# Side-chain changes at the interface of a minibinder and an antitoxin

Target antitoxin, possibly a single domain: MAIVVNDKIMHGEPIIKGTRVPVKIVLGSLAGGMTYDEVIEEYEVTFQDILACLEFAAKQIAEEEIHILSE

Starting minibinder, 79 residues: MEELLKELQEIFKDSKHQEEVKEFTDELMEALKEHPKYKEKAEIFVKTLIQLGKFIVDNEEEAEEVMKAANAFVEAIKS

The two are predicted to dock like this:
């Protein structure tokens, strides 16, 4: 699983596995105008990591509408 | 939002994914009319897609993966 929640990291914010980079920071940086290349370089993440952030955003919305106890 | 969705469509206008992007934008607008509480999250998501699209539009495999995530986002709003 490419996105994890670790209570010891970033106050339990969802992060990219193996990093301390929050999903919110990746998506927010791109939405705020950072280019794909800048995000890759700044946070040392991959396309697959960014894709996982997008997929997590969709999953998060689905969990808000349905109370799913599993990830 | 309409301006963001037009920008996204423009990025993919010559791509084999052109029609899929148009369908996504239409479905997202409809979903947001029904579920306006997701408007801010949708704007962030679309802005992110725009930045990704500029760099991955010509990579067929990467574009497919991104559009799959985009469609999942819309389906989640509608559910």
């Amino acid at each position: 699983m490419a996105i994890v929640v670790n209570d010891k990291i970033m106050h339990g914010e969802p992060i990219i596995k193996g990093t301390r980079v929050p999903v919110k920071i990746v998506l927010g940086s791109l939405a705020g105008g950072m280019t794909y290349d800048e995000v890759i370089e700044e946070y040392e993440v991959t396309f697959q990591d960014i894709l996982a952030c997008l997929e997590f955003a969709a999953k998060q919305i689905a969990e808000e509408e349905i109370h799913i106890l599993s990830e | 939002m309409e301006e963001l969705l037009k920008e996204l469509q423009e990025i993919f206008k010559d791509s084999k994914h052109q029609e899929e992007v148009k369908e996504f934008t239409d479905e997202l607008m409809e979903a947001l009319k029904e579920h306006p509480k997701y408007k801010e999250k949708a704007e962030i998501f679309v802005k992110t897609l725009i930045q990704l699209g500029k760099f991955i539009v010509d990579n067929e495999e990467e574009a497919e993966e991104v559009m799959k995530a985009a469609n999942a986002f819309v389906e989640a709003i509608k559910s």

The target site is mostly helical and hydrophobic, running from Tyr36 and Phe47 past Leu30, Ile50, Leu51 and Leu54 to Ile61, with Glu55, Glu64 and Glu65 adding negative charge. The binder covers it with helices 3 and 4 and the loop preceding helix 3. All structures and binding outcomes here are computed, not measured. Mutations always refer to the binder.

## Candidate 1

In helix 3, p.Leu52Phe enlarges a residue resting against target Tyr36, Ile50 and Leu54; in helix 4, p.Glu65Pro replaces one touching target Leu51. Predicted affinity decreases sharply, and no reliable complex emerges. The ring may crowd the interface, or proline may disrupt the helix.

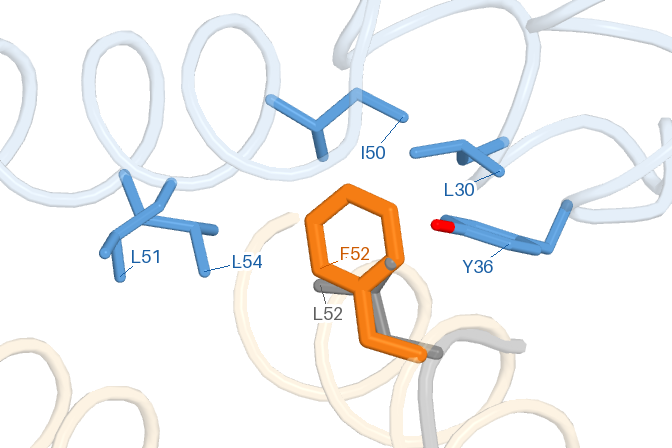
p.Leu52Phe overlaid on the earlier pose near target Tyr36, Ile50 and Leu54 (old side chain gray, new orange, target blue). Only one of the repeated predictions is pictured each time, with dashes for its possible hydrogen bonds; the text goes by what most predictions agree on, which may be fewer bonds.

## Candidate 2

Here p.Lys41Leu replaces the salt-bridge partner of target Glu64, and p.Ala69Tyr enlarges a residue grazing target Leu51, Leu54, Glu55 and Ala58. The predicted effect is strongly negative. The binder's placement becomes uncertain, perhaps through lost charge pairing or tyrosine's bulk.

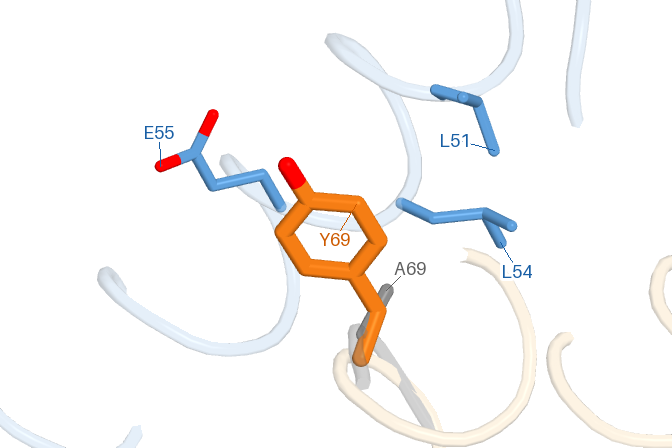
p.Ala69Tyr beside target Leu51, Leu54 and Glu55.

## Candidate 3

The mutation p.Phe55Val removes a ring lying against target Thr35, Tyr36 and Asp37, while p.Glu65Trp adds one beside target Leu51. The modelled interaction gets much weaker. Without a dependable structure, the cause remains unassigned.

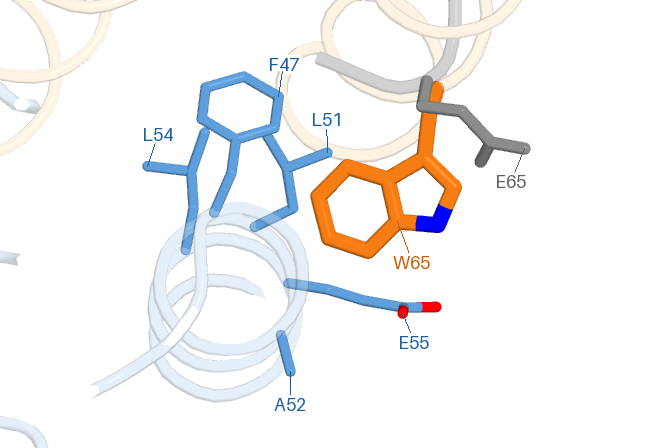
p.Glu65Trp near target Phe47, Leu51 and Glu55.

## Candidate 4

Alone, p.Glu65Gln neutralizes a residue touching target Leu51 near the like-charged target Glu55. Predicted affinity is essentially unchanged, so the starting design stays. Glutamine contacts target Phe47 and Leu51; the repulsion it removes probably costs little.

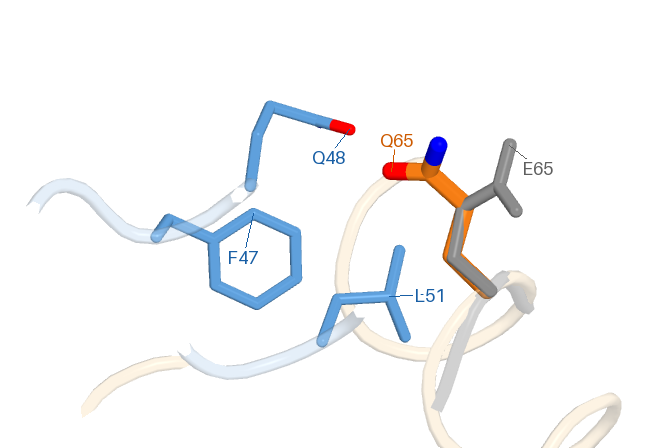
p.Glu65Gln with target Phe47, Gln48 and Leu51.

## Candidate 5

In helix 3, p.Ile56Leu shifts the branch point of a side chain contacting target Phe47. Predicted affinity increases, making this the best design so far. Leucine itself only brushes that ring, but binder Leu52, Phe55 and Val66 gain contacts with target Leu30, Phe47 and Leu54, respectively, while binder Thr48 loses target Leu54. The benefit may come from neighbours settling differently.

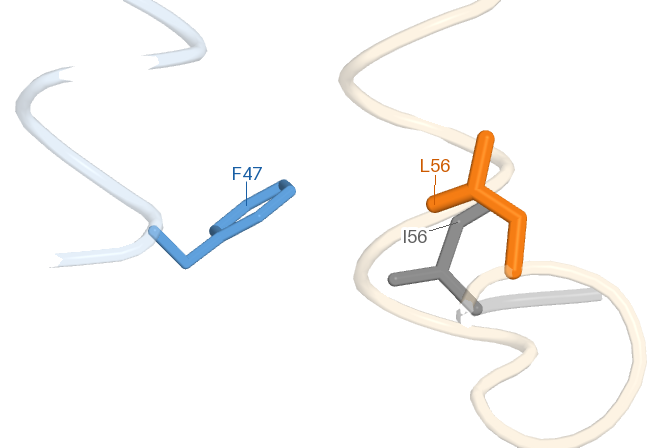
p.Ile56Leu beside target Phe47.

## Candidate 6

Late in helix 4, p.Ile77Lys puts a charge where isoleucine meets target Ile61. The predicted effect is strongly negative. Lysine merely skims target Glu65, and binder Tyr38 also loses target Ile61, suggesting that hydrophobic cover here matters.

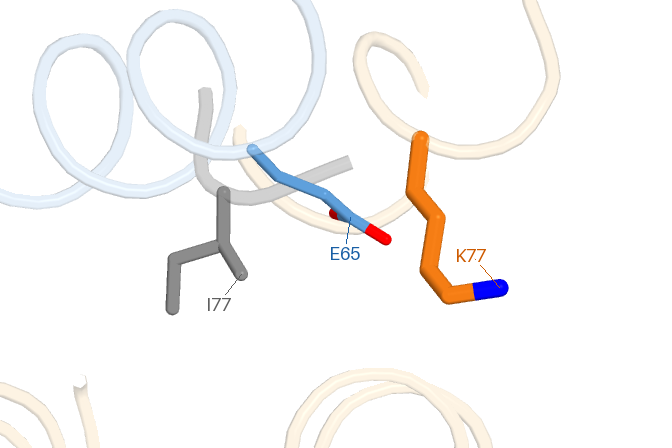
p.Ile77Lys near target Glu65, with the old binder overlaid on the new pose.

## Candidate 7

The loop mutation p.His35Lys alters a residue without steady target contact, and p.Phe55Ala trims the ring touching target Tyr36 and Phe47. The modelled interaction gets stronger, and both are carried forward. Lysine forms a salt bridge with target Glu65, while alanine retains target Tyr36. Binder Tyr38, Gln51 and Leu52 gain packing against target Glu65, Met34 and Leu54, respectively. Charge pairing, closer seating or both could be responsible.

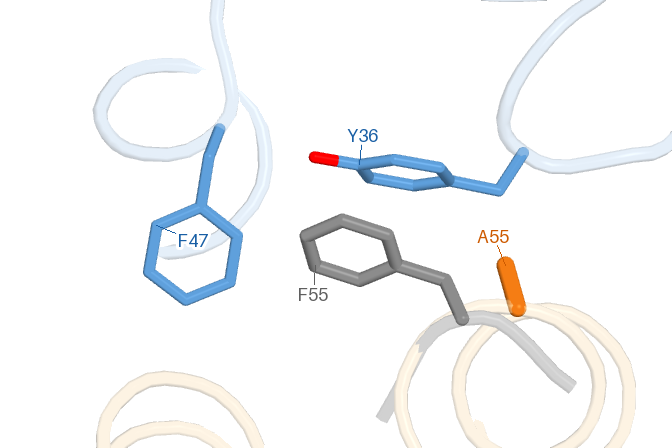
p.Phe55Ala with target Tyr36 and Phe47.

## Candidate 8

With p.Leu52Asn, the residue against target Tyr36, Ile50 and Leu54 becomes polar; p.Ser79His changes the terminus grazing target Glu65. Predicted affinity decreases steeply, leaving no credible binding arrangement. Burying an amide among hydrophobic groups is a plausible cause, though not isolated.

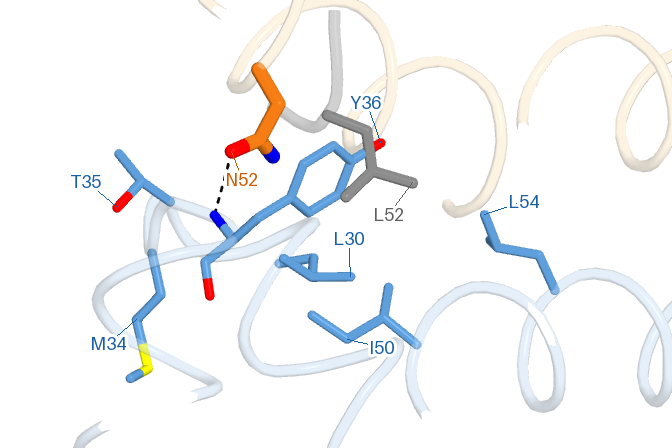
p.Leu52Asn among target Leu30, Tyr36, Ile50 and Leu54.

## Candidate 9

This candidate combines p.Ile44Thr, at a marginal contact with target Ala31, and p.Glu65Gln, against target Phe47 and Leu51. The predicted effect is neutral, and neither is kept. The contacts persist, suggesting tolerant positions.

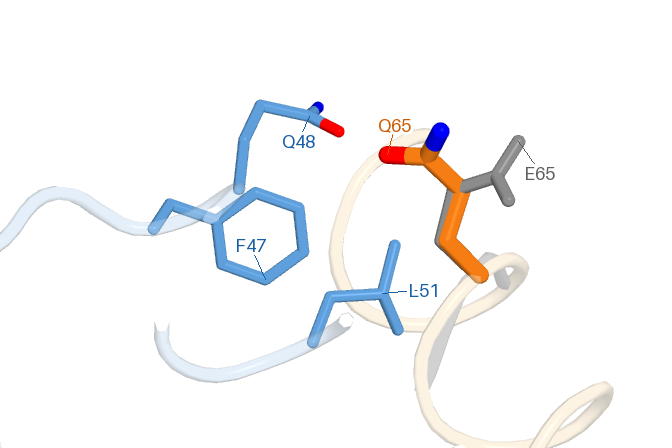
p.Glu65Gln beside target Phe47, Gln48 and Leu51.

## Candidate 10

Again p.Glu65Gln alters the residue touching target Phe47 and Leu51, now with p.Ala69Glu over target Leu54. Predicted affinity holds steady, and neither is retained. Glutamine hydrogen-bonds to target Gln48, and glutamate reaches target Glu55. Repulsion between these acids, and binder Leu52 losing target Leu54, may offset the gains.

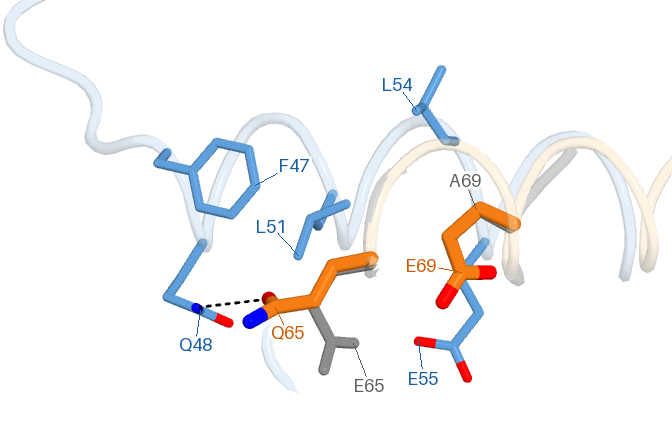
p.Ala69Glu and p.Glu65Gln with target Gln48, Leu54 and Glu55.

## Candidate 11

In helix 3, p.Gln51Met changes a residue contacting target Leu30, Gly33 and Met34, and p.Leu52Phe its neighbour against target Tyr36, Ile50 and Leu54. The modelled interaction gets far weaker, with no trustworthy placement. Sharing phenylalanine with candidate 1 suggests limited room at binder position 52, although neither candidate tests it alone.

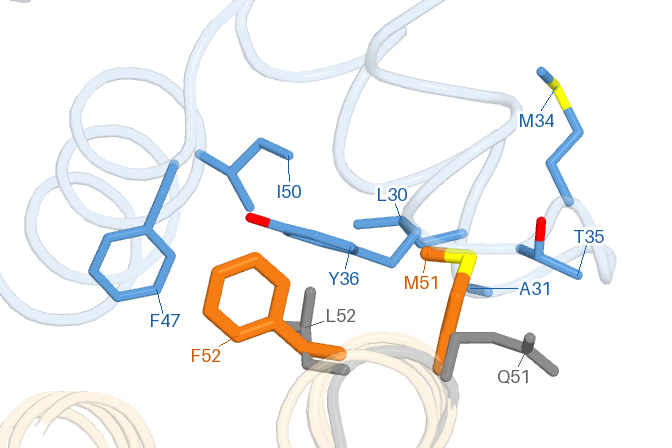
p.Leu52Phe and p.Gln51Met overlaid on the earlier pose near target Leu30, Met34, Tyr36 and Ile50.

## Candidate 12

Within helix 4, p.Glu62Asp shortens a residue on target Phe47, and p.Ala72Leu enlarges one scarcely reaching target Ala58. Predicted affinity stays level, and both are set aside. Aspartate keeps the contact, while leucine only grazes target Glu55 and Ala58, probably burying little surface.

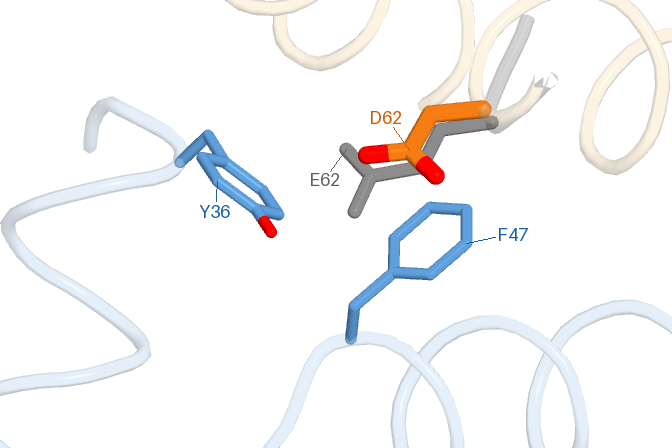
p.Glu62Asp near target Tyr36 and Phe47.

## Candidate 13

Here p.Tyr38Phe removes the hydroxyl from a loop residue hydrogen-bonded to target Glu65, and p.Ala76Leu enlarges one against target Ile61 and Ala62. The predicted effect is negative. Phenylalanine keeps target Ile61 but loses target Glu65; leucine meets target Ala58 instead of Ala62. Either the missing bond or the added bulk could explain this.

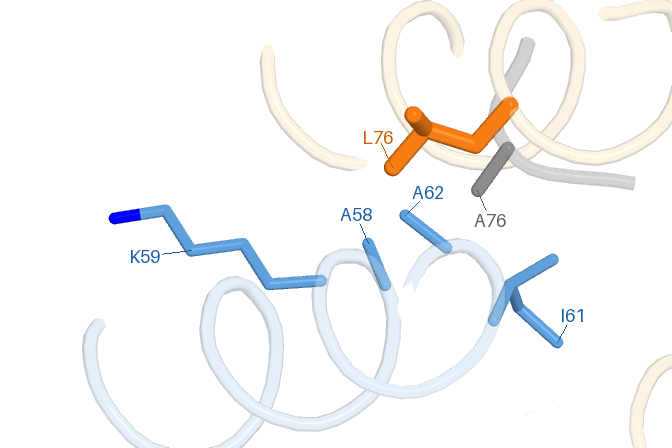
p.Ala76Leu with target Ala58, Ile61 and Ala62.

## Candidate 14

Two acids touching target Phe47 are replaced through p.Glu62Gln and p.Glu65Arg. The modelled interaction is about as strong as before, and neither mutation is adopted. Arginine hydrogen-bonds to target Gln48, while binder Gln51 loses target Gly33. Charge at the mutated positions appears to matter little.

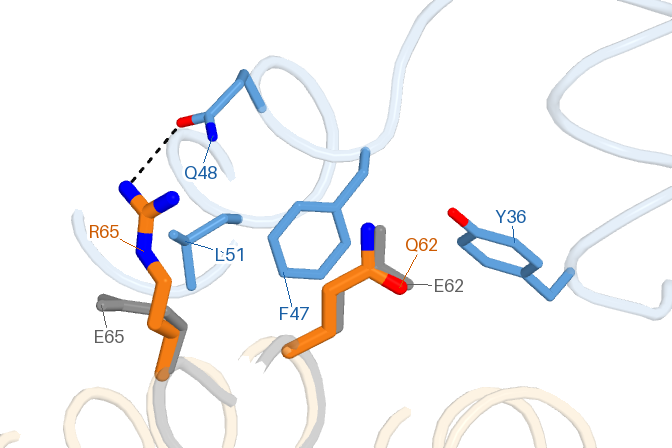
p.Glu65Arg and p.Glu62Gln beside target Phe47, Gln48 and Leu51.

## Candidate 15

In the loop, p.Lys37Arg replaces a residue now only brushing target Glu65 and Ile68, while p.Ala69Glu returns over target Leu54. The predicted effect is positive, and both enter the best design so far. Arginine forms a salt bridge with target Glu65 and lies against target Ile68; glutamate adds contact with target Glu55 despite their like charges. Given candidate 10's neutral result, arginine's longer reach is the likelier explanation, but it is not tested alone.

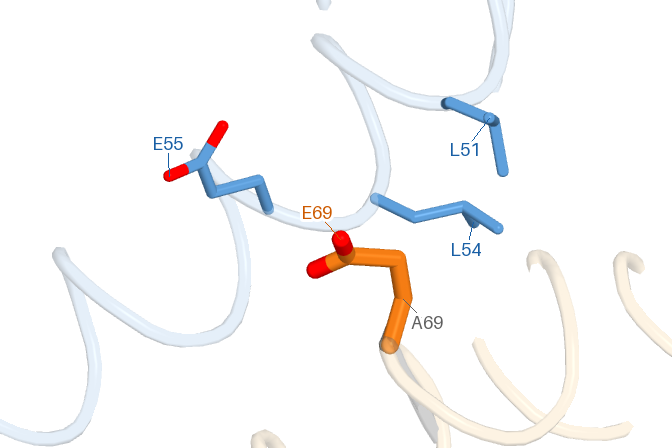
p.Ala69Glu near target Leu51, Leu54 and Glu55.

## Candidate 16

Next, p.Arg37Met replaces that arginine, and p.Thr48Glu changes a residue that touches target Leu30 and hydrogen-bonds to the backbone of target Leu27. Predicted affinity decreases greatly. Methionine finds no stable contact, and glutamate lies against target Leu27, Leu30 and Ala31 without the hydrogen bond. Binder Phe45 and Phe73 both lose target Ala57. Lost polar anchors and a charge in nonpolar surroundings may all contribute.

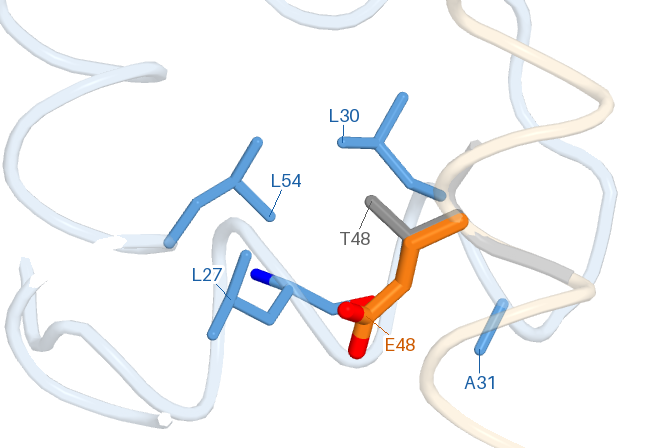
p.Thr48Glu among target Leu27, Leu30 and Ala31.

## Candidate 17

The mutation p.Phe45Leu shrinks a residue covering target Leu54 and Ala57, while p.Glu69Val removes the acid beside target Leu54 and Glu55. The modelled interaction gets weaker. Valine keeps both contacts, but leucine hardly reaches target Leu54, and binder Tyr38 loses target Glu64. Lost aromatic packing may be responsible, though valine also suits helices poorly.

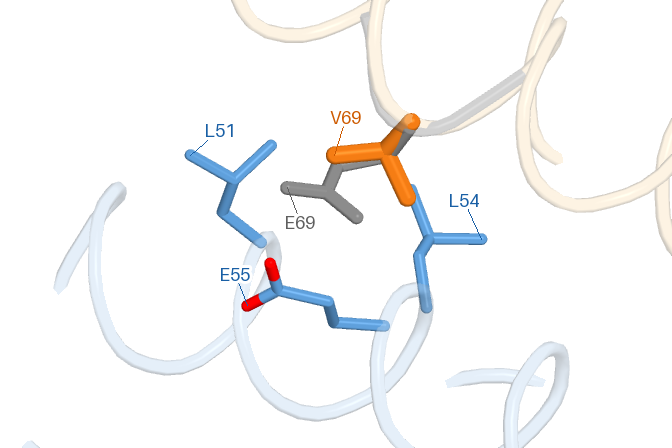
p.Glu69Val with target Leu51, Leu54 and Glu55.

## Candidate 18

Near the terminus, p.Ala76Leu enlarges a residue against target Ala58, Ile61 and Ala62, and p.Ser79Arg one skimming target Glu65. The predicted effect is strongly negative. Leucine retains only target Ala58, arginine gains no firm contact, and binder Lys35, Arg37 and Tyr38 each lose some packing. Together with candidate 13, this suggests that bulk at position 76 unsettles the fit.

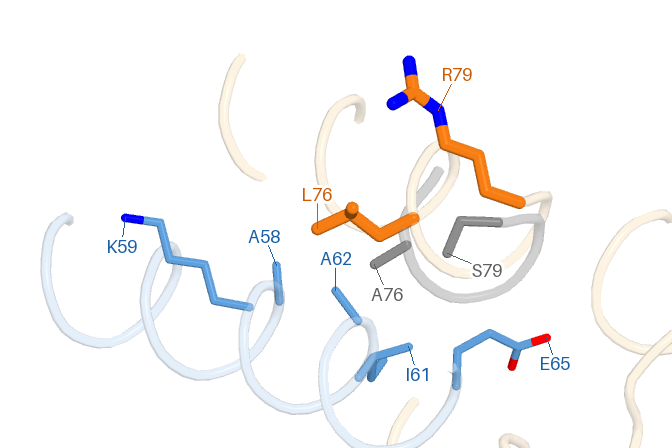
p.Ala76Leu and p.Ser79Arg near target Ala58, Ile61, Ala62 and Glu65.

## The final design and the target's preferences

The best design overall is candidate 15: MEELLKELQEIFKDSKHQEEVKEFTDELMEALKEKPRYKEKAEIFVKTLIQLGKALVDNEEEAEEVMKEANAFVEAIKS

It carries p.His35Lys, p.Lys37Arg, p.Phe55Ala, p.Ile56Leu and p.Ala69Glu. Its complex is confidently modelled, and its predicted interaction is far stronger than the starting design's.

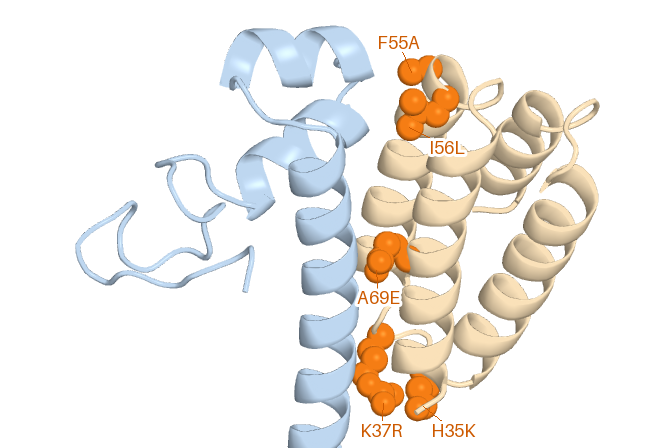
The final complex, with the target pale blue, the binder pale orange and mutated side chains as orange spheres.

The predictions favor a closely fitted hydrophobic face on the binder: Leu52 against target Tyr36, Ile50 and Leu54, Leu56 by target Phe47, an aromatic ring at position 45, and Phe73 and Ile77 over target Ile61. Around target Glu65, they favor basic side chains at binder positions 35 and 37 and a hydrogen-bonding tyrosine at 38. Binder Thr48 supplies a small polar anchor to the target backbone.

Alanine suffices at binder position 55, while positions 44, 62, 65 and 72 accept some substitutions without predicted gain. The predictions disfavor lysine at 77 and, on the less direct evidence of paired mutations, aromatic or polar residues at 52, an acid at 48, tyrosine at 69, bulk at 76 and proline within helix 4.